# Mutations in an antibody Fv against a Nocardia DUF1876 protein

The target was a DUF1876 domain-containing protein from Nocardia.

Target sequence (residues cited without a prefix): MTIDADAFLATRRLRIGDSDVHVTIGVPHRRGSTEDVQYCCNIAIDGLSTDPVRLQAISPSVGQTLEIALSAVTQRLDVGVNDFLADAHLGSPARTR

Starting Fv (heavy and light chains prefixed H: and L:, each numbered sequentially): VH: EVQLVESGGGLVKPGGSLRLSCAASGFRLSNNAMHWVRQTPEKRLEWVATISLLSLYTYFPDSVKGRFTISRDNAKNSLYLQMNSLRAEDTAVYYCARLQFGVYLNDYKPRDVWGQGTTVTVSS VL: DIVMTQTPLSLSVTPGQPASISCKSSQRLWLAPGVYSLNWYLQKPGQSPQLLIYYASTRASGVPDRFSGSGSGTDFTLKISRVEAEDVGVYYCMQLYHYPLTFGGGTKVEIK

Modelled complex:
Amino acid sequence: MTIDADAFLATRRLRIGDSDVHVTIGVPHRRGSTEDVQYCCNIAIDGLSTDPVRLQAISPSVGQTLEIALSAVTQRLDVGVNDFLADAHLGSPARTR
Amino acid sequence: EVQLVESGGGLVKPGGSLRLSCAASGFRLSNNAMHWVRQTPEKRLEWVATISLLSLYTYFPDSVKGRFTISRDNAKNSLYLQMNSLRAEDTAVYYCARLQFGVYLNDYKPRDVWGQGTTVTVSS
Amino acid sequence: DIVMTQTPLSLSVTPGQPASISCKSSQRLWLAPGVYSLNWYLQKPGQSPQLLIYYASTRASGVPDRFSGSGSGTDFTLKISRVEAEDVGVYYCMQLYHYPLTFGGGTKVEIK
Repeated sequence: MTIDADAFLATRRLRIGDSDVHVTIGVPHRRGSTEDVQYCCNIAIDGLSTDPVRLQAISPSVGQTLEIALSAVTQRLDVGVNDFLADAHLGSPARTR
Repeated sequence: EVQLVESGGGLVKPGGSLRLSCAASGFRLSNNAMHWVRQTPEKRLEWVATISLLSLYTYFPDSVKGRFTISRDNAKNSLYLQMNSLRAEDTAVYYCARLQFGVYLNDYKPRDVWGQGTTVTVSS
Repeated sequence: DIVMTQTPLSLSVTPGQPASISCKSSQRLWLAPGVYSLNWYLQKPGQSPQLLIYYASTRASGVPDRFSGSGSGTDFTLKISRVEAEDVGVYYCMQLYHYPLTFGGGTKVEIK
């Protein structure tokens, strides 16, 4: 999984049981040829278990790709999609050293 | 356990209306795109409606567009298909379904869920 | 619309013999290397459709290894290496690449 830390669509921190979970949904990026255009959205879930979770949502539609990403994340976390979105941050936060 | 249960089928005269319901259990209906698929007496499968995540978009084939609407009630975890101006060609078993696609690198296994179906007969 | 053409319409198979079902799409279903938006379903008598194969070649959980899917581009094949009595039913391919979602016409498999 190659999520660019400075290029994400949304990030959310949430508490699930006793775990602090951090979710990043990457900006959909275009790939493939003119005839096989695909959109890929990279997803990172950290803190849900000892192993980090890295997923990709891929489809020929930006809208479907985002819906697949949200569905996959919320299903994995067992949270409602509206609850997940209510406290999500849009865009990449500024990073400093 | 994950389950979908359809209801509301029956006999209807051409031009009539019918509302199908689909109760979901074991998963949040709101977190998924949901679909209606019908099976004709000839055993052909036809997709007839989709409602997207967050209910932002609905999709229909031309054969039912303008006559069918799809909705959901997330508080009741239920999906609905409103069928108006029914025709003999709409006679079928109607399934509600959760269908998934896409590529997830870790731990992805699609878990399609289909109901048992409810029969709609459109006949004079 | 993506037209899914499935052949044959029916198969009558001696138990223990192989079976092969073809599905051709009018458009490419490519999502990623080795991943195609093409599912295979089995509907046993009196039951709802059940997922056998997704992404053209990946067996769904619990599906016996005698079922295999293959193909690329527009040509896809489901093979059953040795047909058993429990494999009787109607097989459908389905594309989930673009709306409208479309199914093949079905292949009825029977034991002779």

All structures and outcomes below are computed predictions, untested by experiment.

## Trial 1: H:G102E

H:Gly102, in CDR-H3, only grazed target Ile58 and Ile68. Binding after H:G102E was predicted to be reduced, and the starting design remained the current lead. The glutamate packed against Ile68, where placing a charge beside a hydrophobic residue may have cost more than the contact returned.

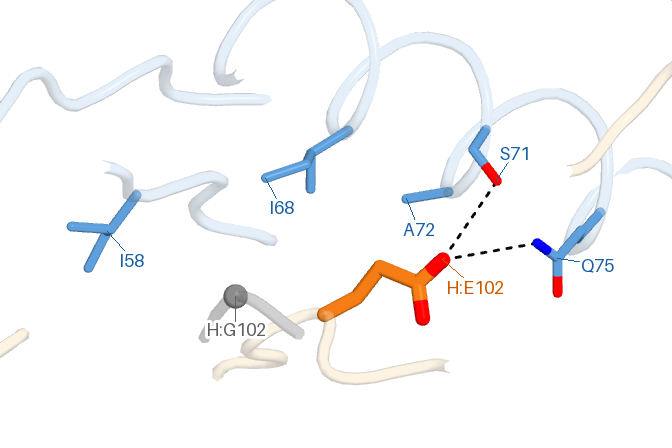
H:G102E near Ile58, Ile68 and Ala72, with the old side chain gray, the new one orange and target residues blue. The close-ups each come from a single predicted structure, whose polar contacts are dashed; the discussion ignores those that don't recur across predictions.

## Trial 2: H:R28K and H:N31Q

In CDR-H1, H:Arg28 formed a salt bridge with Asp78, hydrogen-bonded to its backbone and lay against Val79 and Gly80. H:Asn31 hydrogen-bonded to Ser71, Thr74 and the backbones of Val79 and Val81. Given both mutations, predicted binding dropped.

The lysine hardly reached Asp78, while the longer glutamine gained Gln75 but lost Val81. Either change could have loosened the hold on this target loop.

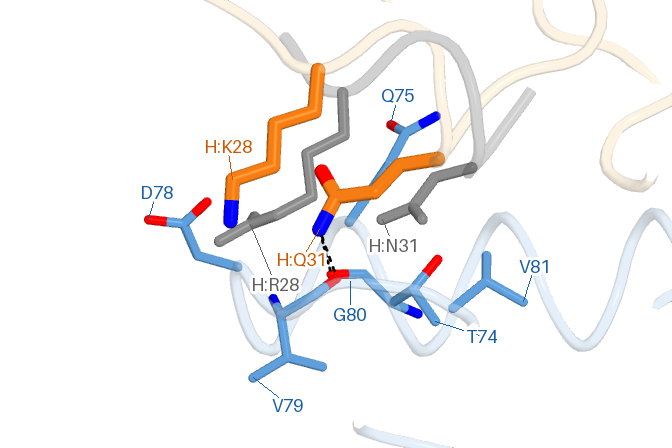
H:N31Q and H:R28K with Thr74, Gln75 and Asp78 to Val81.

## Trial 3: H:L53K and L:L31I

H:Leu53, in CDR-H2, rested on the helix residues Glu67 and Leu70, while L:Leu31, in CDR-L1, brushed Gln38 and Ile58 to Pro60. The variant was predicted to be a far worse binder than the current lead. It could not be placed reliably on the target, so no contacts explained the result. Lysine may have been poorly suited to the nonpolar Leu70, but its effect was not isolated.

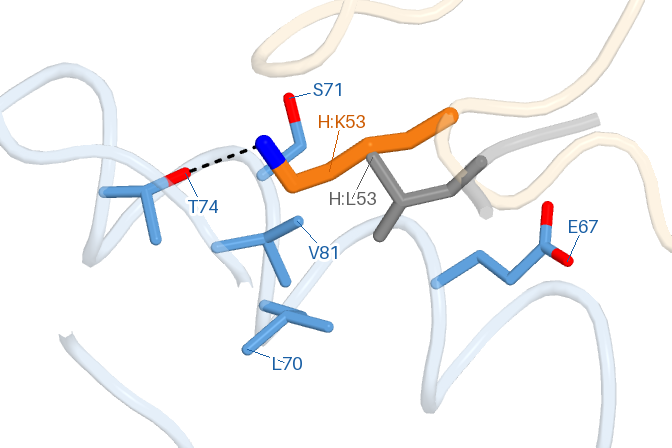
The H:L53K site with Glu67, Leu70 and Ser71.

## Trial 4: H:Y57R and H:G102V

H:Tyr57, in CDR-H2, had only marginal contact with Glu67, as did H:Gly102 with Ile58 and Ile68. The variant was expected to bind about as tightly as the current lead and was not kept.

The arginine found no stable partner. The valine packed against Leu55 and Ala72, and H:Val103 gained a backbone hydrogen bond with Gln56. Lost light-chain packing on Asp36, Gln38 and Pro60 may have offset these gains.

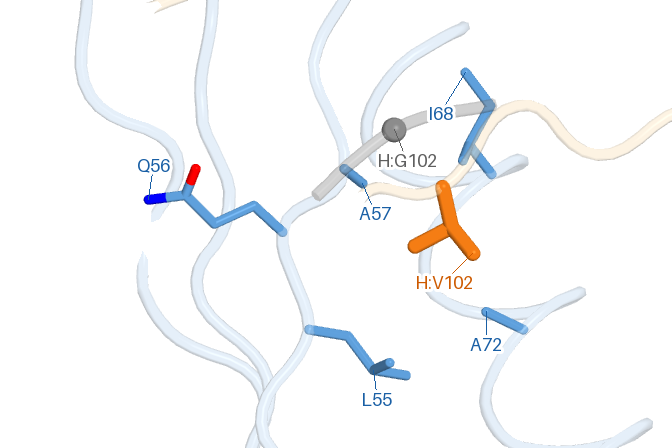
H:G102V with Leu55, Gln56 and Ala72, the old binder superimposed on the new pose.

## Trial 5: H:L53T and H:G102F

These mutations replaced H:Leu53, which lay on Glu67 and Leu70, and H:Gly102, near Ile58 and Ile68. In the predictions, the pair came out level with the current lead and was set aside.

The threonine contacted Glu67 and Ser71, and the phenylalanine met Ile68. CDR-H2 engaged Glu67 more extensively, but H:Leu54 lost Val81 and L:Trp30 lost its hydrogen bond to Gln38, suggesting an even trade.

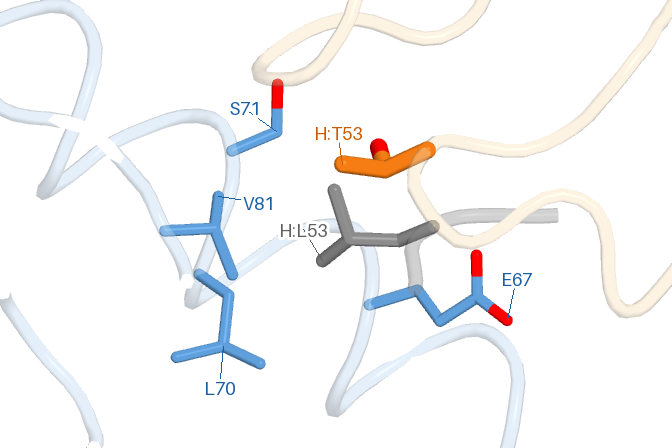
H:L53T with Glu67, Leu70 and Ser71.

## Trial 6: H:Q100E

H:Gln100, in CDR-H3, hydrogen-bonded to Gln75. For predicted binding, H:Q100E was neutral and was not retained. The glutamate made no lasting contact, which suggested that the original bond contributed little.

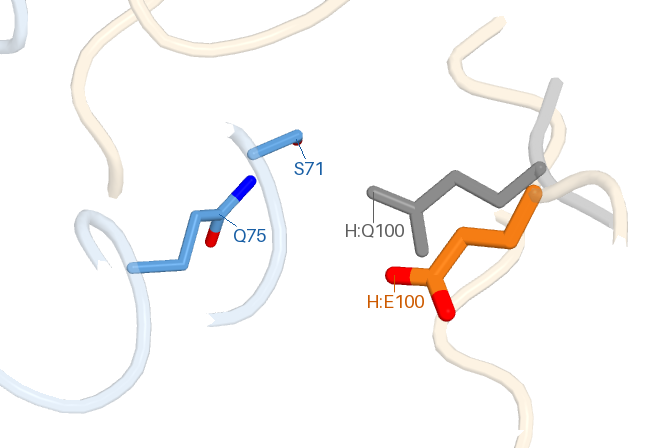
H:Q100E with Ser71 and Gln75.

## Trial 7: H:L105I

H:Leu105, in CDR-H3, lay against Gln56 on a target strand. Modelled binding after H:L105I was essentially unchanged, and the current lead stood. The isoleucine only skimmed Leu55 and Gln56, so close side-chain packing here appeared dispensable.

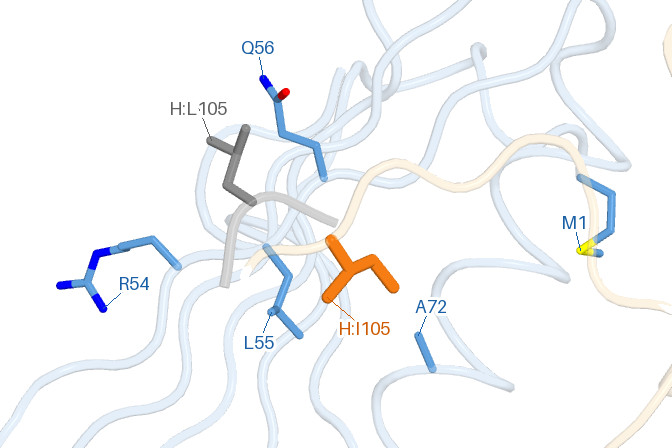
H:L105I with Arg54, Leu55 and Gln56.

## Trial 8: H:R28K and H:G102S

H:Arg28 held the loop from Asp78 to Gly80, while H:Gly102 sat loosely by Ile58 and Ile68. With these mutations, computed binding fell.

Neither new residue kept a steady target contact, and L:Tyr97 lost its hydrogen bond to Gln38. Both variants containing H:R28K had now fared worse, which cast suspicion on the lysine without isolating it.

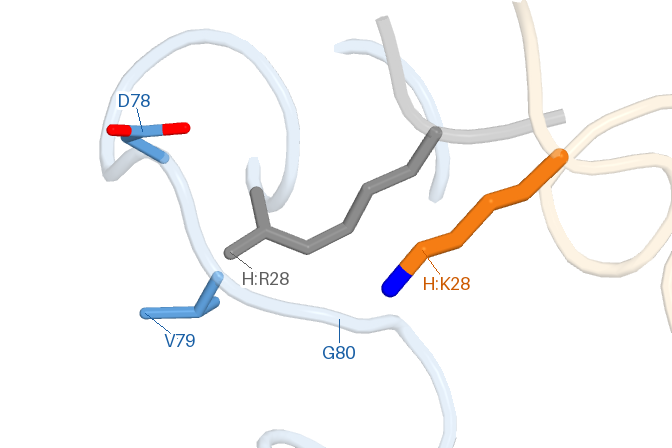
H:R28K with Asp78, Val79 and Gly80.

## Trial 9: H:R28I

This mutation removed the charge that paired H:Arg28 with Asp78. The variant was predicted to be about as good a binder as the current lead, which was retained.

The isoleucine still packed against Val79. Elsewhere, H:Val103 gained contact with Ala72 and L:Leu31 with target Arg31. The salt bridge thus seemed replaceable, perhaps because nonpolar packing compensated.

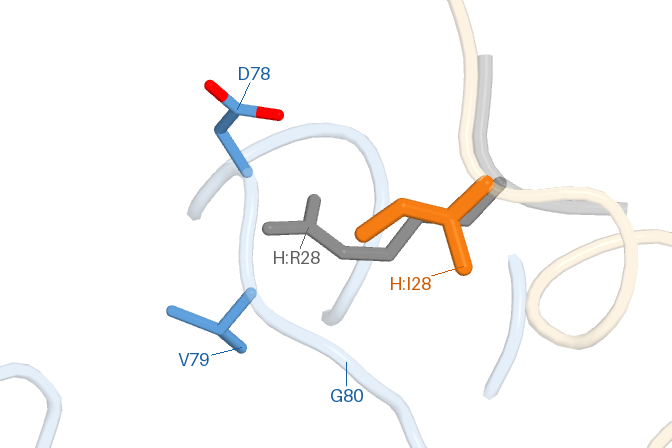
H:R28I with Asp78, Val79 and Gly80.

## Trial 10: H:G102V and H:L105G

Within CDR-H3, a side chain was added at H:Gly102, near Ile58 and Ile68, and removed at H:Leu105, which rested on Gln56. The variant was expected to bind more tightly and became the current lead.

H:Val102 packed against Ile58 and formed a backbone-to-backbone hydrogen bond with it. H:Gly105 made little contact, but H:Val103 settled on Leu55 and Ala72, and H:Asn106 bonded to the Pro52 backbone. Glycine's flexibility may have let the loop lie closer along the strand, although the two mutations were assessed together.

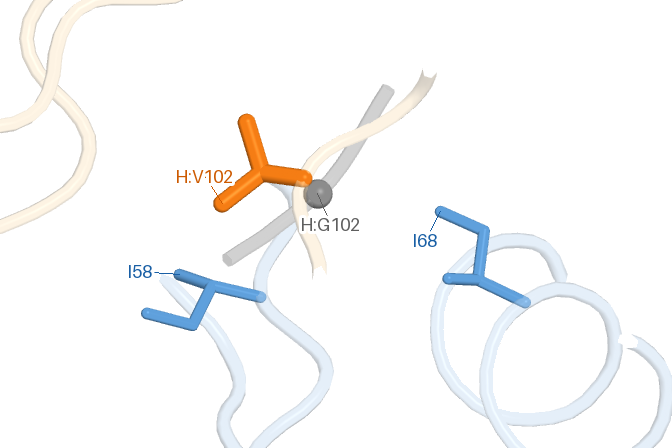
H:G102V with Ile58 and Ile68.

## Trial 11: H:N32Q

H:Asn32, in CDR-H1, lightly touched Ser71 and Gln75. H:N32Q was predicted to come out level with the current lead and was not adopted. The longer amide hydrogen-bonded to Gln75, a bond that may have been worth little more than those it could make with water.

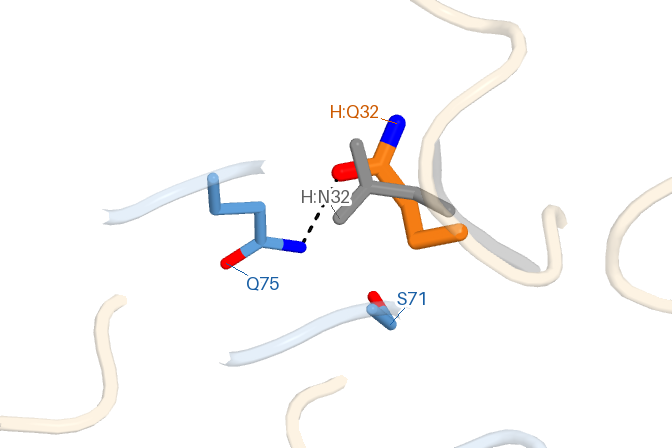
H:N32Q with Ser71 and Gln75.

## Trial 12: H:S30E

H:Ser30, in CDR-H1, scarcely reached Val81. For predicted binding, H:S30E was beneficial, and it was carried forward.

The glutamate lay along Gly80 and Val81 and hydrogen-bonded to the Val81 backbone, while L:His98 regained contact with Pro60. No salt bridge appeared, so greater reach probably mattered more than charge pairing.

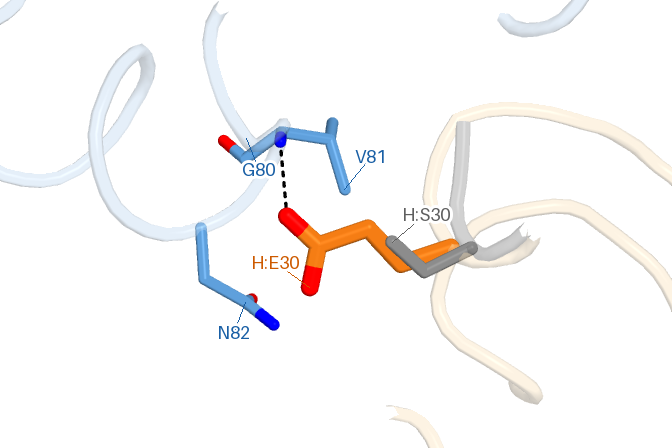
H:S30E with Gly80, Val81 and Asn82.

## Trial 13: H:V102G

H:Val102, whose backbone paired with that of Ile58, was returned to glycine. Predicted binding was about unchanged, and the current lead kept its valine.

The backbone bond survived, although H:Phe101 lost its packing on Gln64 and Ile68. The valine side chain therefore seemed unnecessary in this background, pointing indirectly to H:L105G as the more important mutation in trial 10.

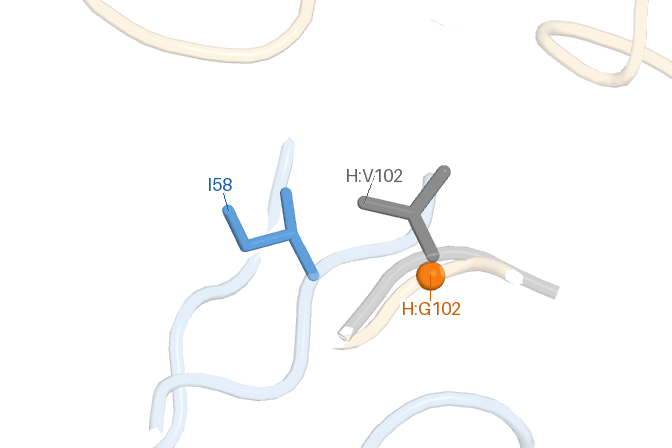
H:V102G with Ile58.

## Trial 14: L:W30F

L:Trp30, in CDR-L1, lay on Asp36 and Gln38, and its backbone hydrogen-bonded to Gln38. Given L:W30F, modelled binding stayed level, and tryptophan was retained. Phenylalanine preserved the Asp36 contact and the backbone bond, so a smaller aromatic ring appeared sufficient.

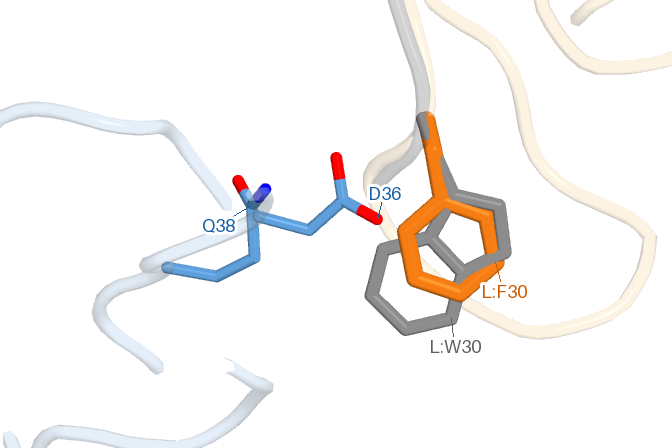
L:W30F with Asp36 and Gln38.

## Trial 15: L:L31M

In the current lead, L:Leu31 packed against Ile58 and Ser59. The L:L31M variant was predicted to be a comparable binder and was not kept. Methionine lost Ser59 but held Ile58, plausibly the more useful partner for a hydrophobic side chain.

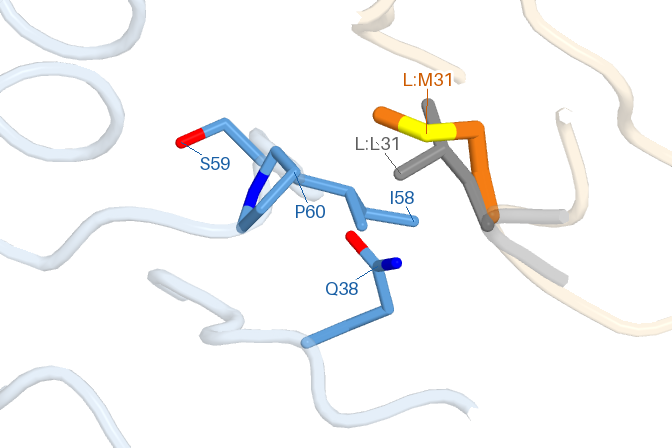
L:L31M with Ile58, Ser59 and Pro60.

## Trial 16: H:Y104L

H:Tyr104, in CDR-H3, paired its backbone with that of Gln56 and rested on Ile58. The H:Y104L variant was expected to bind more tightly than the current lead and replaced it.

Leucine kept both interactions, and H:Asn31 gained a hydrogen bond to the Thr74 backbone. The local contacts did not explain the improvement, though a smaller aliphatic side chain may have fitted Ile58 better.

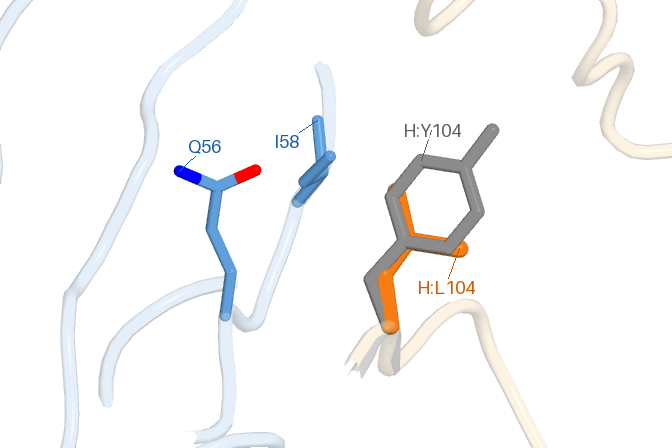
H:Y104L with Gln56 and Ile58.

## Trial 17: H:S52T

H:Ser52, in CDR-H2, by now made only slight contact with Glu67. H:S52T was computed to finish level with the current lead and was set aside. Threonine packed against Glu67, but H:Leu53 lost Val81, possibly cancelling any gain from the added methyl group.

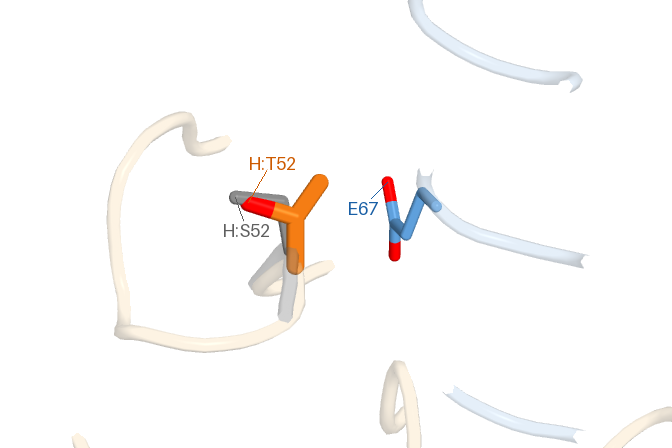
H:S52T with Glu67.

## Trial 18: H:R28Y

H:Arg28 lay across Asp78, Val79 and Gly80, with a salt bridge and a hydrogen bond to Asp78. For predicted binding, H:R28Y was neutral, and arginine stayed. Tyrosine covered the same residues without either polar bond. As with isoleucine, this suggested that packing on the loop mattered more than positive charge.

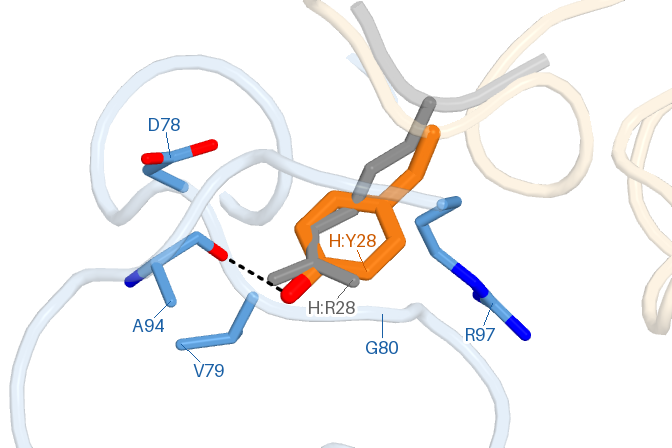
H:R28Y with Asp78, Val79 and Gly80.

## The design with H:S30E, H:G102V, H:Y104L and H:L105G

The best design combined these four mutations. It was predicted to bind far better than the starting design, and its interface was modelled with confidence.

Final Fv: VH: EVQLVESGGGLVKPGGSLRLSCAASGFRLENNAMHWVRQTPEKRLEWVATISLLSLYTYFPDSVKGRFTISRDNAKNSLYLQMNSLRAEDTAVYYCARLQFVVLGNDYKPRDVWGQGTTVTVSS VL: DIVMTQTPLSLSVTPGQPASISCKSSQRLWLAPGVYSLNWYLQKPGQSPQLLIYYASTRASGVPDRFSGSGSGTDFTLKISRVEAEDVGVYYCMQLYHYPLTFGGGTKVEIK

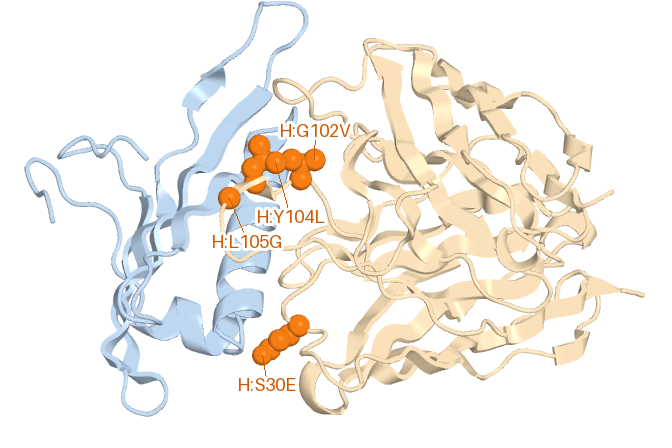
The final complex, with the target pale blue, the binder pale orange and side chains that differ from the start as orange spheres.

## What the predictions favored

The predictions favored a CDR-H3 that ran along the target strand from Arg54 to Ile58, held by backbone hydrogen bonds from H:Val102, H:Leu104 and H:Asn106. Hydrophobic side chains at H:Phe101, H:Val103 and H:Tyr108 covered Ile68, Leu55 and Ala72, and H:Asp107 paired with Arg76. Leucine was preferred to tyrosine at H:104, and glycine at H:105 accompanied the closer strand pairing.

At the loop from Asp78 and the adjoining Val81, they favored glutamate over serine at H:30, with H:Asn31 bonding to the target backbone. Position H:28 accepted arginine, isoleucine or tyrosine, all of which packed against Val79. H:Leu53 and H:Leu54 supplied nonpolar contact with Leu70, Val81 and Leu85. The light chain accepted tryptophan or phenylalanine at L:30 and leucine or methionine at L:31.

The predictions disfavored glutamate at H:102. Lysine at H:28 and especially at H:53 also appeared best avoided, although both were seen only in double mutants. Extra contacts to Gln75 or Glu67 brought no predicted gain.